Client: What is the starting design, and how does it sit on the target?

Consultant: It is an 86-residue minibinder against a DUF2241 domain-containing protein, possibly just one domain of it.

Target: MVFAHIPKGQAPAPELISASDMIFNETEGMSLIIPQTVAQKTGIRHEFPCKKITLNVHSSLDAVGFLAAITTRLVASLNVGVNRVSGFFHDHLFVPLGKENAVMEELKAMAAEEK

Starting binder: GWDKFENDLGINIYFDLEDEESKDELYELLKEFVEKFKEKGSDDLDEFAEELEKFLQENGFKIYSLITVKIEDEPPAVMIRLEKKN

The two are predicted to dock like this:
Amino acid sequence: MVFAHIPKGQAPAPELISASDMIFNETEGMSLIIPQTVAQKTGIRHEFPCKKITLNVHSSLDAVGFLAAITTRLVASLNVGVNRVSGFFHDHLFVPLGKENAVMEELKAMAAEEK
Amino acid sequence: GWDKFENDLGINIYFDLEDEESKDELYELLKEFVEKFKEKGSDDLDEFAEELEKFLQENGFKIYSLITVKIEDEPPAVMIRLEKKN
Repeated sequence: MVFAHIPKGQAPAPELISASDMIFNETEGMSLIIPQTVAQKTGIRHEFPCKKITLNVHSSLDAVGFLAAITTRLVASLNVGVNRVSGFFHDHLFVPLGKENAVMEELKAMAAEEK
Repeated sequence: GWDKFENDLGINIYFDLEDEESKDELYELLKEFVEKFKEKGSDDLDEFAEELEKFLQENGFKIYSLITVKIEDEPPAVMIRLEKKN
């Protein structure tokens, strides 16, 4: 996945909209999260190559508290920012490419600490 | 620590079992559950997790935490921390 930008006043191509995991309107234009292959194919301005990690917290865990704590822990342990998108059904983290295994280990460690 | 239950369903199961004595029982239950779930023909990760939690609770386990994880381009996973009830 990548973060991409459509400048204001530019009509978004339908394939960019249909491929988007996130669409957010800003003063500067439209911000998207799209597959890296789609960004490369279309030549759209893009940055931050990342992996999507979809989470669902079941059972006795406080889902909101857990998701806040995991974001904080990943910044502290990995020294990188992690983007979070809260969907209707799931929460999604967008983590830098190559950090996926480190994030999984932090999730395991944090889950083992909860009682 | 965390252990992995290998299966053919394409959903990884990671578990942290508090009592080592129940490990063989847990493995047999996980094997049974996976076979039953395969018969449904479903691959819904949330349905898998909900039914697995219920199944383990019905078979005498206490579930401390259950988290589903789907990393882009990787098999889905469930992470379970549990122990056998007395």

The structures and outcomes here all come from computation, not measurement. The binder's third strand pairs, backbone to backbone, with the target stretch from Lys52 to His58. Binder Val69, Ile71 and Met79 meet a largely hydrophobic patch formed by that stretch and the target helix carrying Met104, Leu107 and Lys108. The binder's second helix lies beside target His58.

Client: What happens with E50V, T68M and D73E?

Consultant: The candidate scores level with the starting design, which remains the incumbent. Binder position 50, in the second helix, only grazes target His58 either way. Met68 keeps the strand pairing with target Asn56 but loses threonine's additional hydrogen bond. In the binder loop, Glu73 preserves the salt bridge to target Lys51, as expected of another acid.

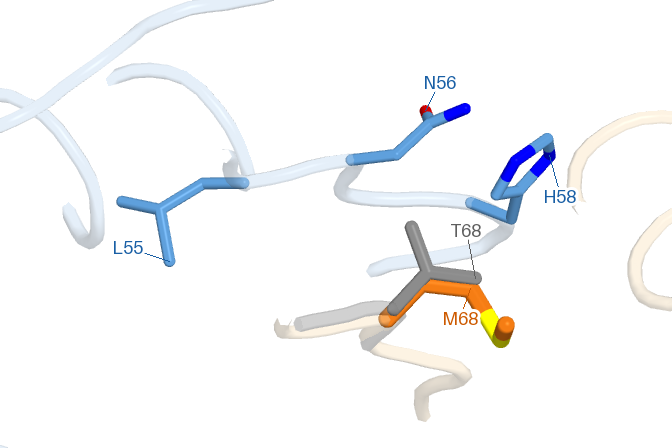
T68M beside target Leu55, Asn56 and His58, with the old side chain gray, the new one orange and target residues blue. Dashes in these pictures mark polar contacts in a single prediction; the discussion ignores those that don't recur across predictions.

Client: How about I67M?

Consultant: It ties with the incumbent and is set aside. This third-strand residue still touches target Phe66 and trades target Leu61 for Val57. Either hydrophobic side chain seems to suit the spot.

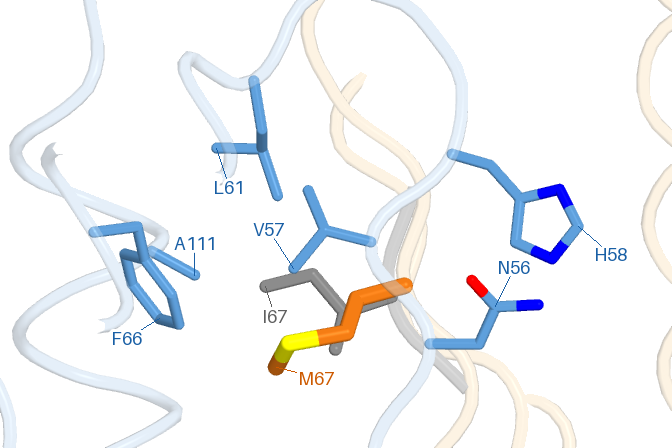
I67M with target Val57, Leu61 and Phe66.

Client: And S65R?

Consultant: That scores above the incumbent and replaces it. Binder Ser65, in the third strand, rests against target Leu61. Arginine instead lies against target Phe66 and Ala111, and hydrogen-bonds to Ser60 and the backbone of Met110 and Ala111. Its length probably helps by extending the interface to the target helix.

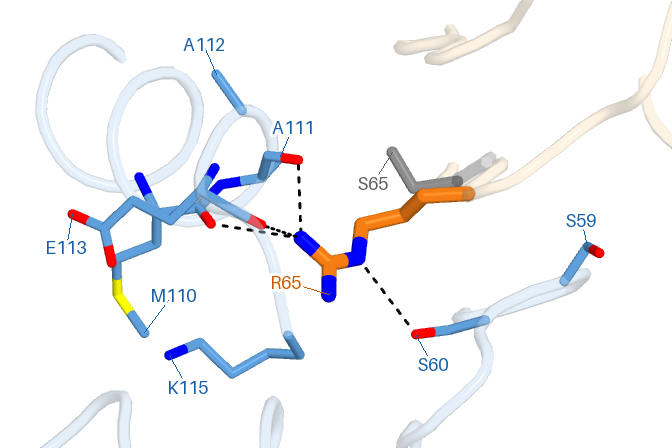
S65R with target Ser60, Met110 and Ala111.

Client: What do L66D, E72Y and R81E do?

Consultant: They score far below the incumbent. No reliable bound arrangement is predicted, so there are no new contacts to interpret. In the incumbent, binder Leu66 and Glu72 secure opposite ends of the paired stretch, at target His58 and Lys52, while fourth-strand Arg81 touches target Ala112 and Glu114. An acid at 81 could repel Glu114, but no single swap can be blamed.

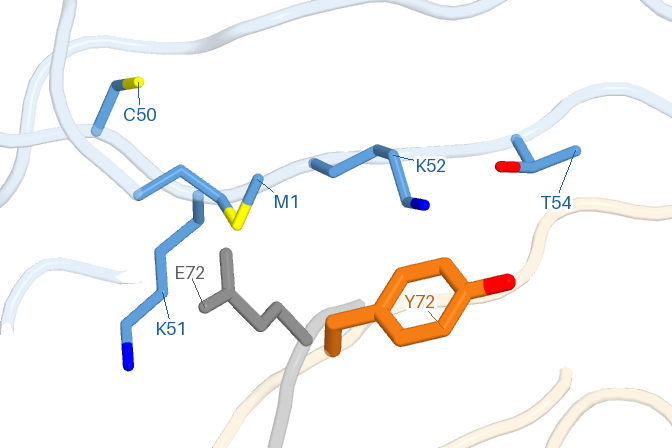
E72Y with target Met1, Lys51 and Lys52.

Client: What about W2Q, L66H and I71N?

Consultant: This candidate falls far below the incumbent. Binder Trp2, in the opening loop, covers target Lys108, Ala111 and Ala112, whereas glutamine touches only Lys108. His66 stays against target His58 but loses the backbone bond to Ser59. Asn71 hardly reaches target Ile53 and Met104, and binder Glu72 comes unpaired from target Lys52. A polar group in that hydrophobic patch may loosen the strand's end, though the swaps aren't separated.

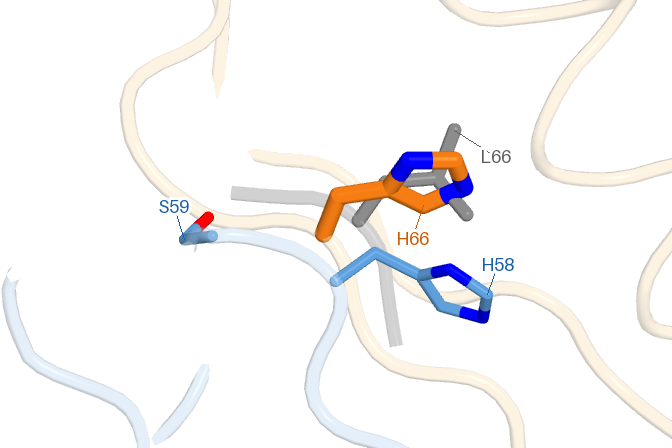
L66H with target His58 and Ser59.

Client: Where do R65L, L66F and K70A land?

Consultant: About even with the incumbent, which stays. Binder Leu65 gives up arginine's hydrogen bonds but still reaches target Ala111, suggesting that reach matters more than charge. Phe66 keeps leucine's contacts with target His58 and Ser59. Ala70 pairs with target Thr54 just as lysine does, since that bond uses only the backbone.

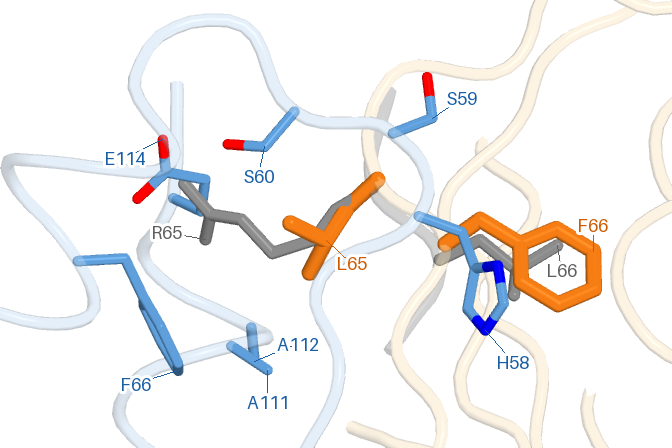
R65L and L66F with target His58, Ser59, Ser60, Ala111 and Glu114.

Client: And E51D, L66M and D73G?

Consultant: Together they score below the incumbent. Binder position 51, in the second helix, has no lasting target contact in either form, and Met66 reproduces leucine's contacts. The visible loss is the salt bridge to target Lys51, which Gly73 cannot make. That may contribute, but aspartate at 51 could also weaken the binder's helix.

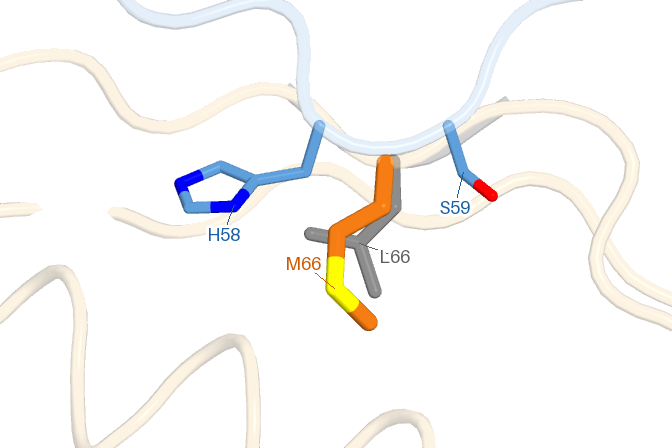
L66M beside target His58 and Ser59.

Client: What does D73R do alone?

Consultant: It scores below the incumbent. The salt bridge to target Lys51 disappears, the arginine only skims that lysine, and binder Glu72 loses touch with it too. Putting a positive charge beside another is the likely cost.

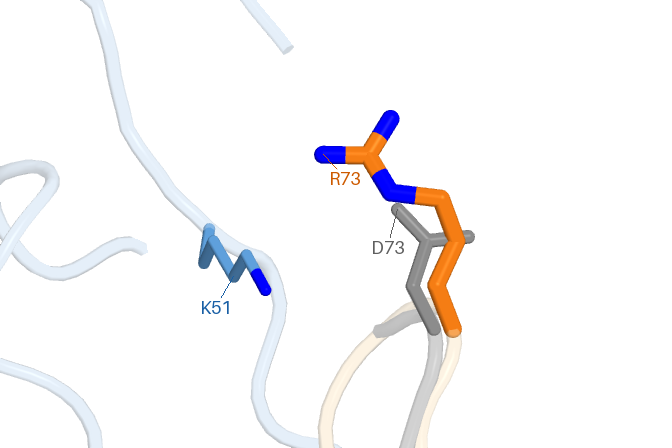
D73R with target Lys51.

Client: How do D46T, I63Y and T68H fare?

Consultant: They score far below the incumbent. Binder Asp46, in the second helix, hydrogen-bonds to target Asn56, His58 and His90, while threonine merely brushes His90. In the third strand, Tyr63 makes fuller contact with target Ser59, and His68 stays paired with target Asn56 while bonding to His58. Binder Ala49 and Glu53 also lose their target contacts. Disruption of this polar cluster is a plausible cause, though it can't be assigned to one swap.

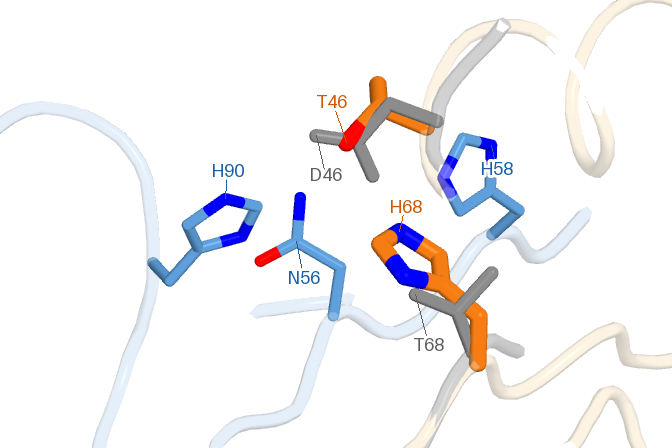
T68H and D46T with target Asn56, His58 and His90.

Client: What about K70R?

Consultant: The score is essentially unchanged, so the incumbent stands. Binder Arg70 makes the same backbone pairing with target Thr54. As with alanine there, the side chain seems to matter little.

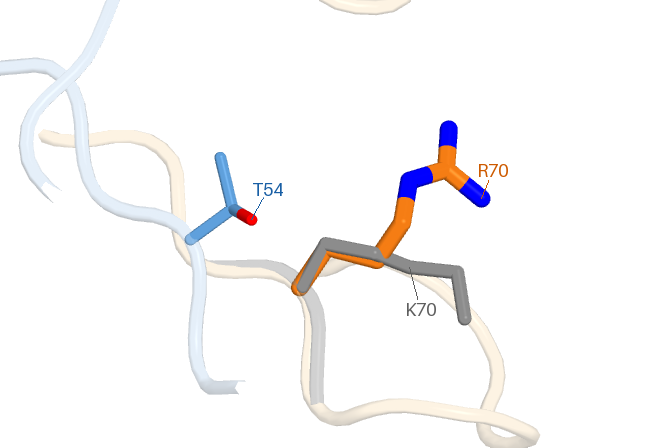
K70R with target Thr54.

Client: And E74I?

Consultant: It scores far below the incumbent. Binder Glu74 sits in a loop near target Glu100, and isoleucine replaces that like-charge pairing with direct contact. This looks favorable, so the contacts don't explain the result. Perhaps the loop needs a polar residue to hold its shape.

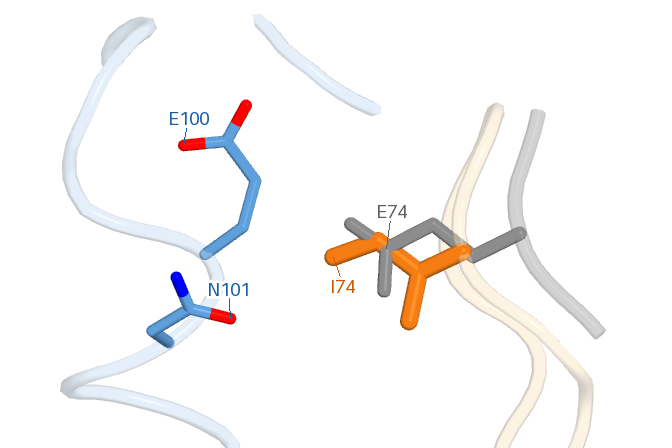
E74I with target Glu100 and Asn101.

Client: What comes of Y64A, I71R and E72R?

Consultant: The candidate scores below the incumbent. Binder position 64, in the third strand, is marginal to the interface either way. Arg71 gains a hydrogen bond to target Asn101 and still touches Met104, but leaves Ile53. Arg72 loses the pairing with target Lys52 and brings positive charge toward Lys51 and Lys52. Both changes could unsettle this end of the strand.

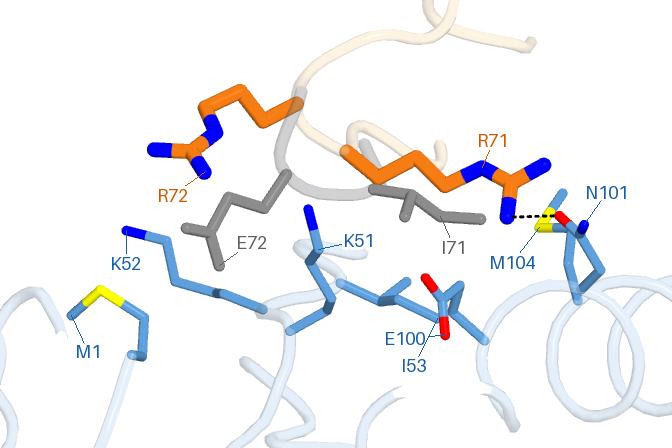
I71R and E72R with target Lys51, Lys52, Ile53, Asn101 and Met104.

Client: How does I71V compare?

Consultant: It scores on a par with the incumbent and isn't kept. The shorter binder side chain lets go of target Glu100 and Met104 but holds Ile53. Asparagine and arginine both give up firm contact with Ile53, so that hydrophobic contact may be the one that counts.

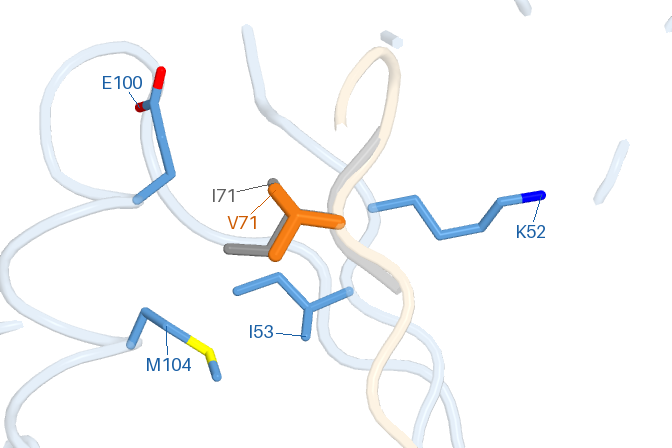
I71V with target Ile53, Glu100 and Met104.

Client: What about W2S, D16L and D73G?

Consultant: They score level with the incumbent, which carries on. Binder Ser2 loses most of tryptophan's hold on the target helix, and Gly73 again drops the salt bridge. However, second-strand Leu16 settles against target Ala112, which aspartate scarcely reaches, and binder Ile67 and Met79 gain contact with target Ala111. These gains may offset the losses. Evidently neither the tryptophan nor the salt bridge is indispensable in the predictions.

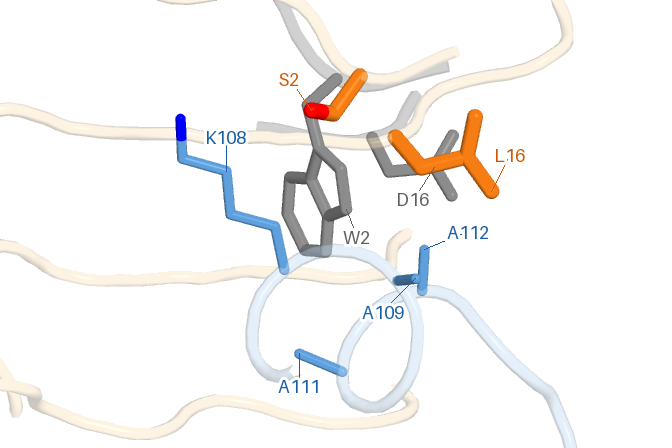
W2S and D16L with target Lys108, Ala111 and Ala112.

Client: And Y14F?

Consultant: Its score matches the incumbent's, and tyrosine stays. In the binder's second strand, phenylalanine keeps the contact with target Lys108 and adds Met104. The hydroxyl appears dispensable.

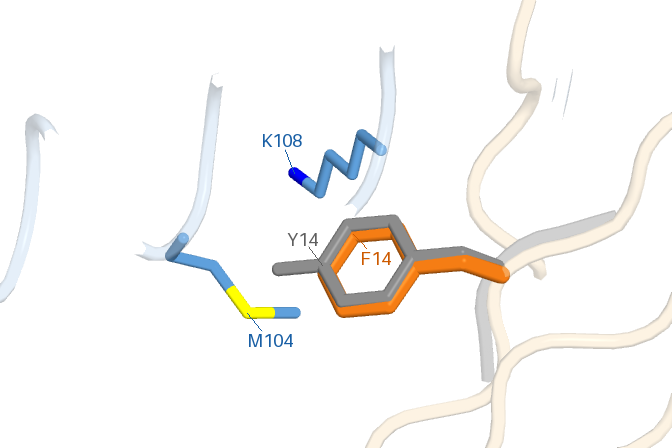
Y14F with target Met104 and Lys108.

Client: What do W2M, E53K and M79I give?

Consultant: This candidate scores above the incumbent and takes over. Binder Met2 retains contact with target Lys108 and Ala112. In the second helix, Lys53 bonds to the backbone of target His58, where glutamate bonds to Ser59, and binder Glu50 gains a hydrogen bond to His58. In the fourth strand, Met79 touches only target Lys108, while Ile79 also meets Met104 and Leu107. Fuller hydrophobic packing and a better grip on His58 may both help, but no swap is isolated.

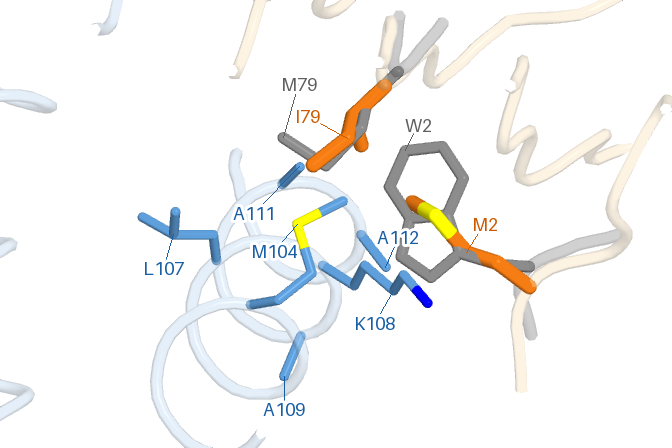
W2M and M79I with target Met104, Leu107, Lys108 and Ala112.

Client: And L66M on that design?

Consultant: It scores about the same as the incumbent and isn't adopted. Binder Met66 keeps leucine's pairing and side-chain contact with target His58 and adds backbone bonding to Ser59, without evident benefit. This hints that methionine is not the problem in the candidate with E51D and D73G, although the background differs.

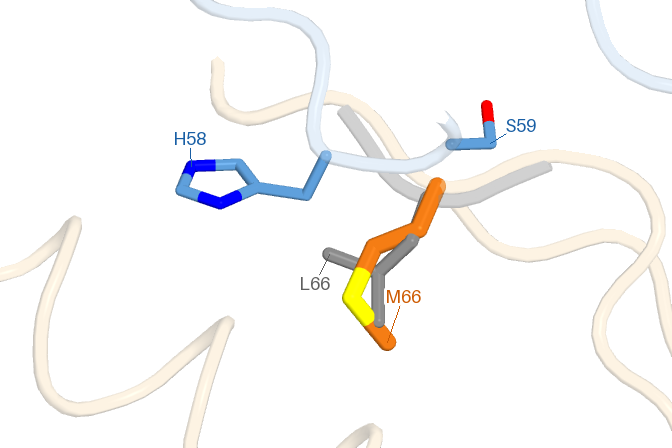
L66M against target His58 and Ser59.

Client: Which design comes out best overall?

Consultant: The one carrying W2M, E53K, S65R and M79I. It scores far above the start, and its interface is predicted with confidence.

Final binder: GMDKFENDLGINIYFDLEDEESKDELYELLKEFVEKFKEKGSDDLDEFAEELKKFLQENGFKIYRLITVKIEDEPPAVIIRLEKKN

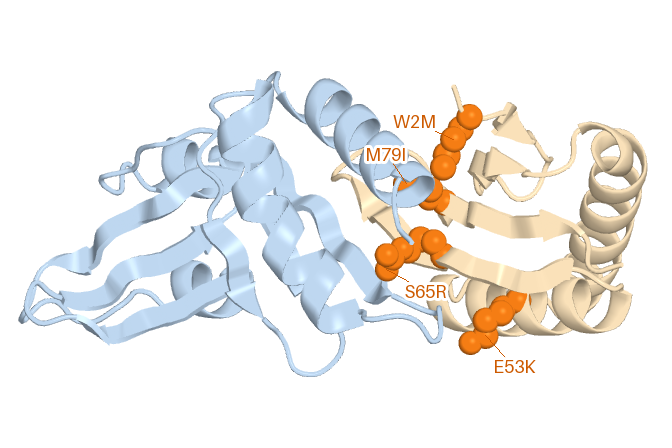
The final complex, with the target pale blue, the binder pale orange and side chains that differ from the start as orange spheres.

Client: So what does this target want from a binder?

Consultant: The predictions favor a strand paired along target Lys52 to His58, through binder positions 66, 68, 70 and 72. Position 70 accepts short or long side chains, while 66 takes leucine, methionine or phenylalanine. They favor hydrophobic residues at binder 67, 69, 71 and 79, facing target Phe66, Leu55, Ile53, Met104 and Leu107, and an aromatic ring at 14 against target Lys108.

At binder 65, they favor a side chain long enough to reach target Ala111. Arginine gives the only gain traceable to a single swap, though its hydrogen bonds don't persist in the final design. Around target Asn56, His58 and His90, the best design has polar partners in binder Asp46, Glu50 and Lys53, and it keeps acids at 72 and 73 beside target Lys51 and Lys52.

The clearest things to avoid are arginine at binder 73 and isoleucine at 74, each of which scores below the incumbent on its own. Polar residues at 71, and replacing Asp46 or Glu72, also look risky, though that evidence comes only from combined swaps.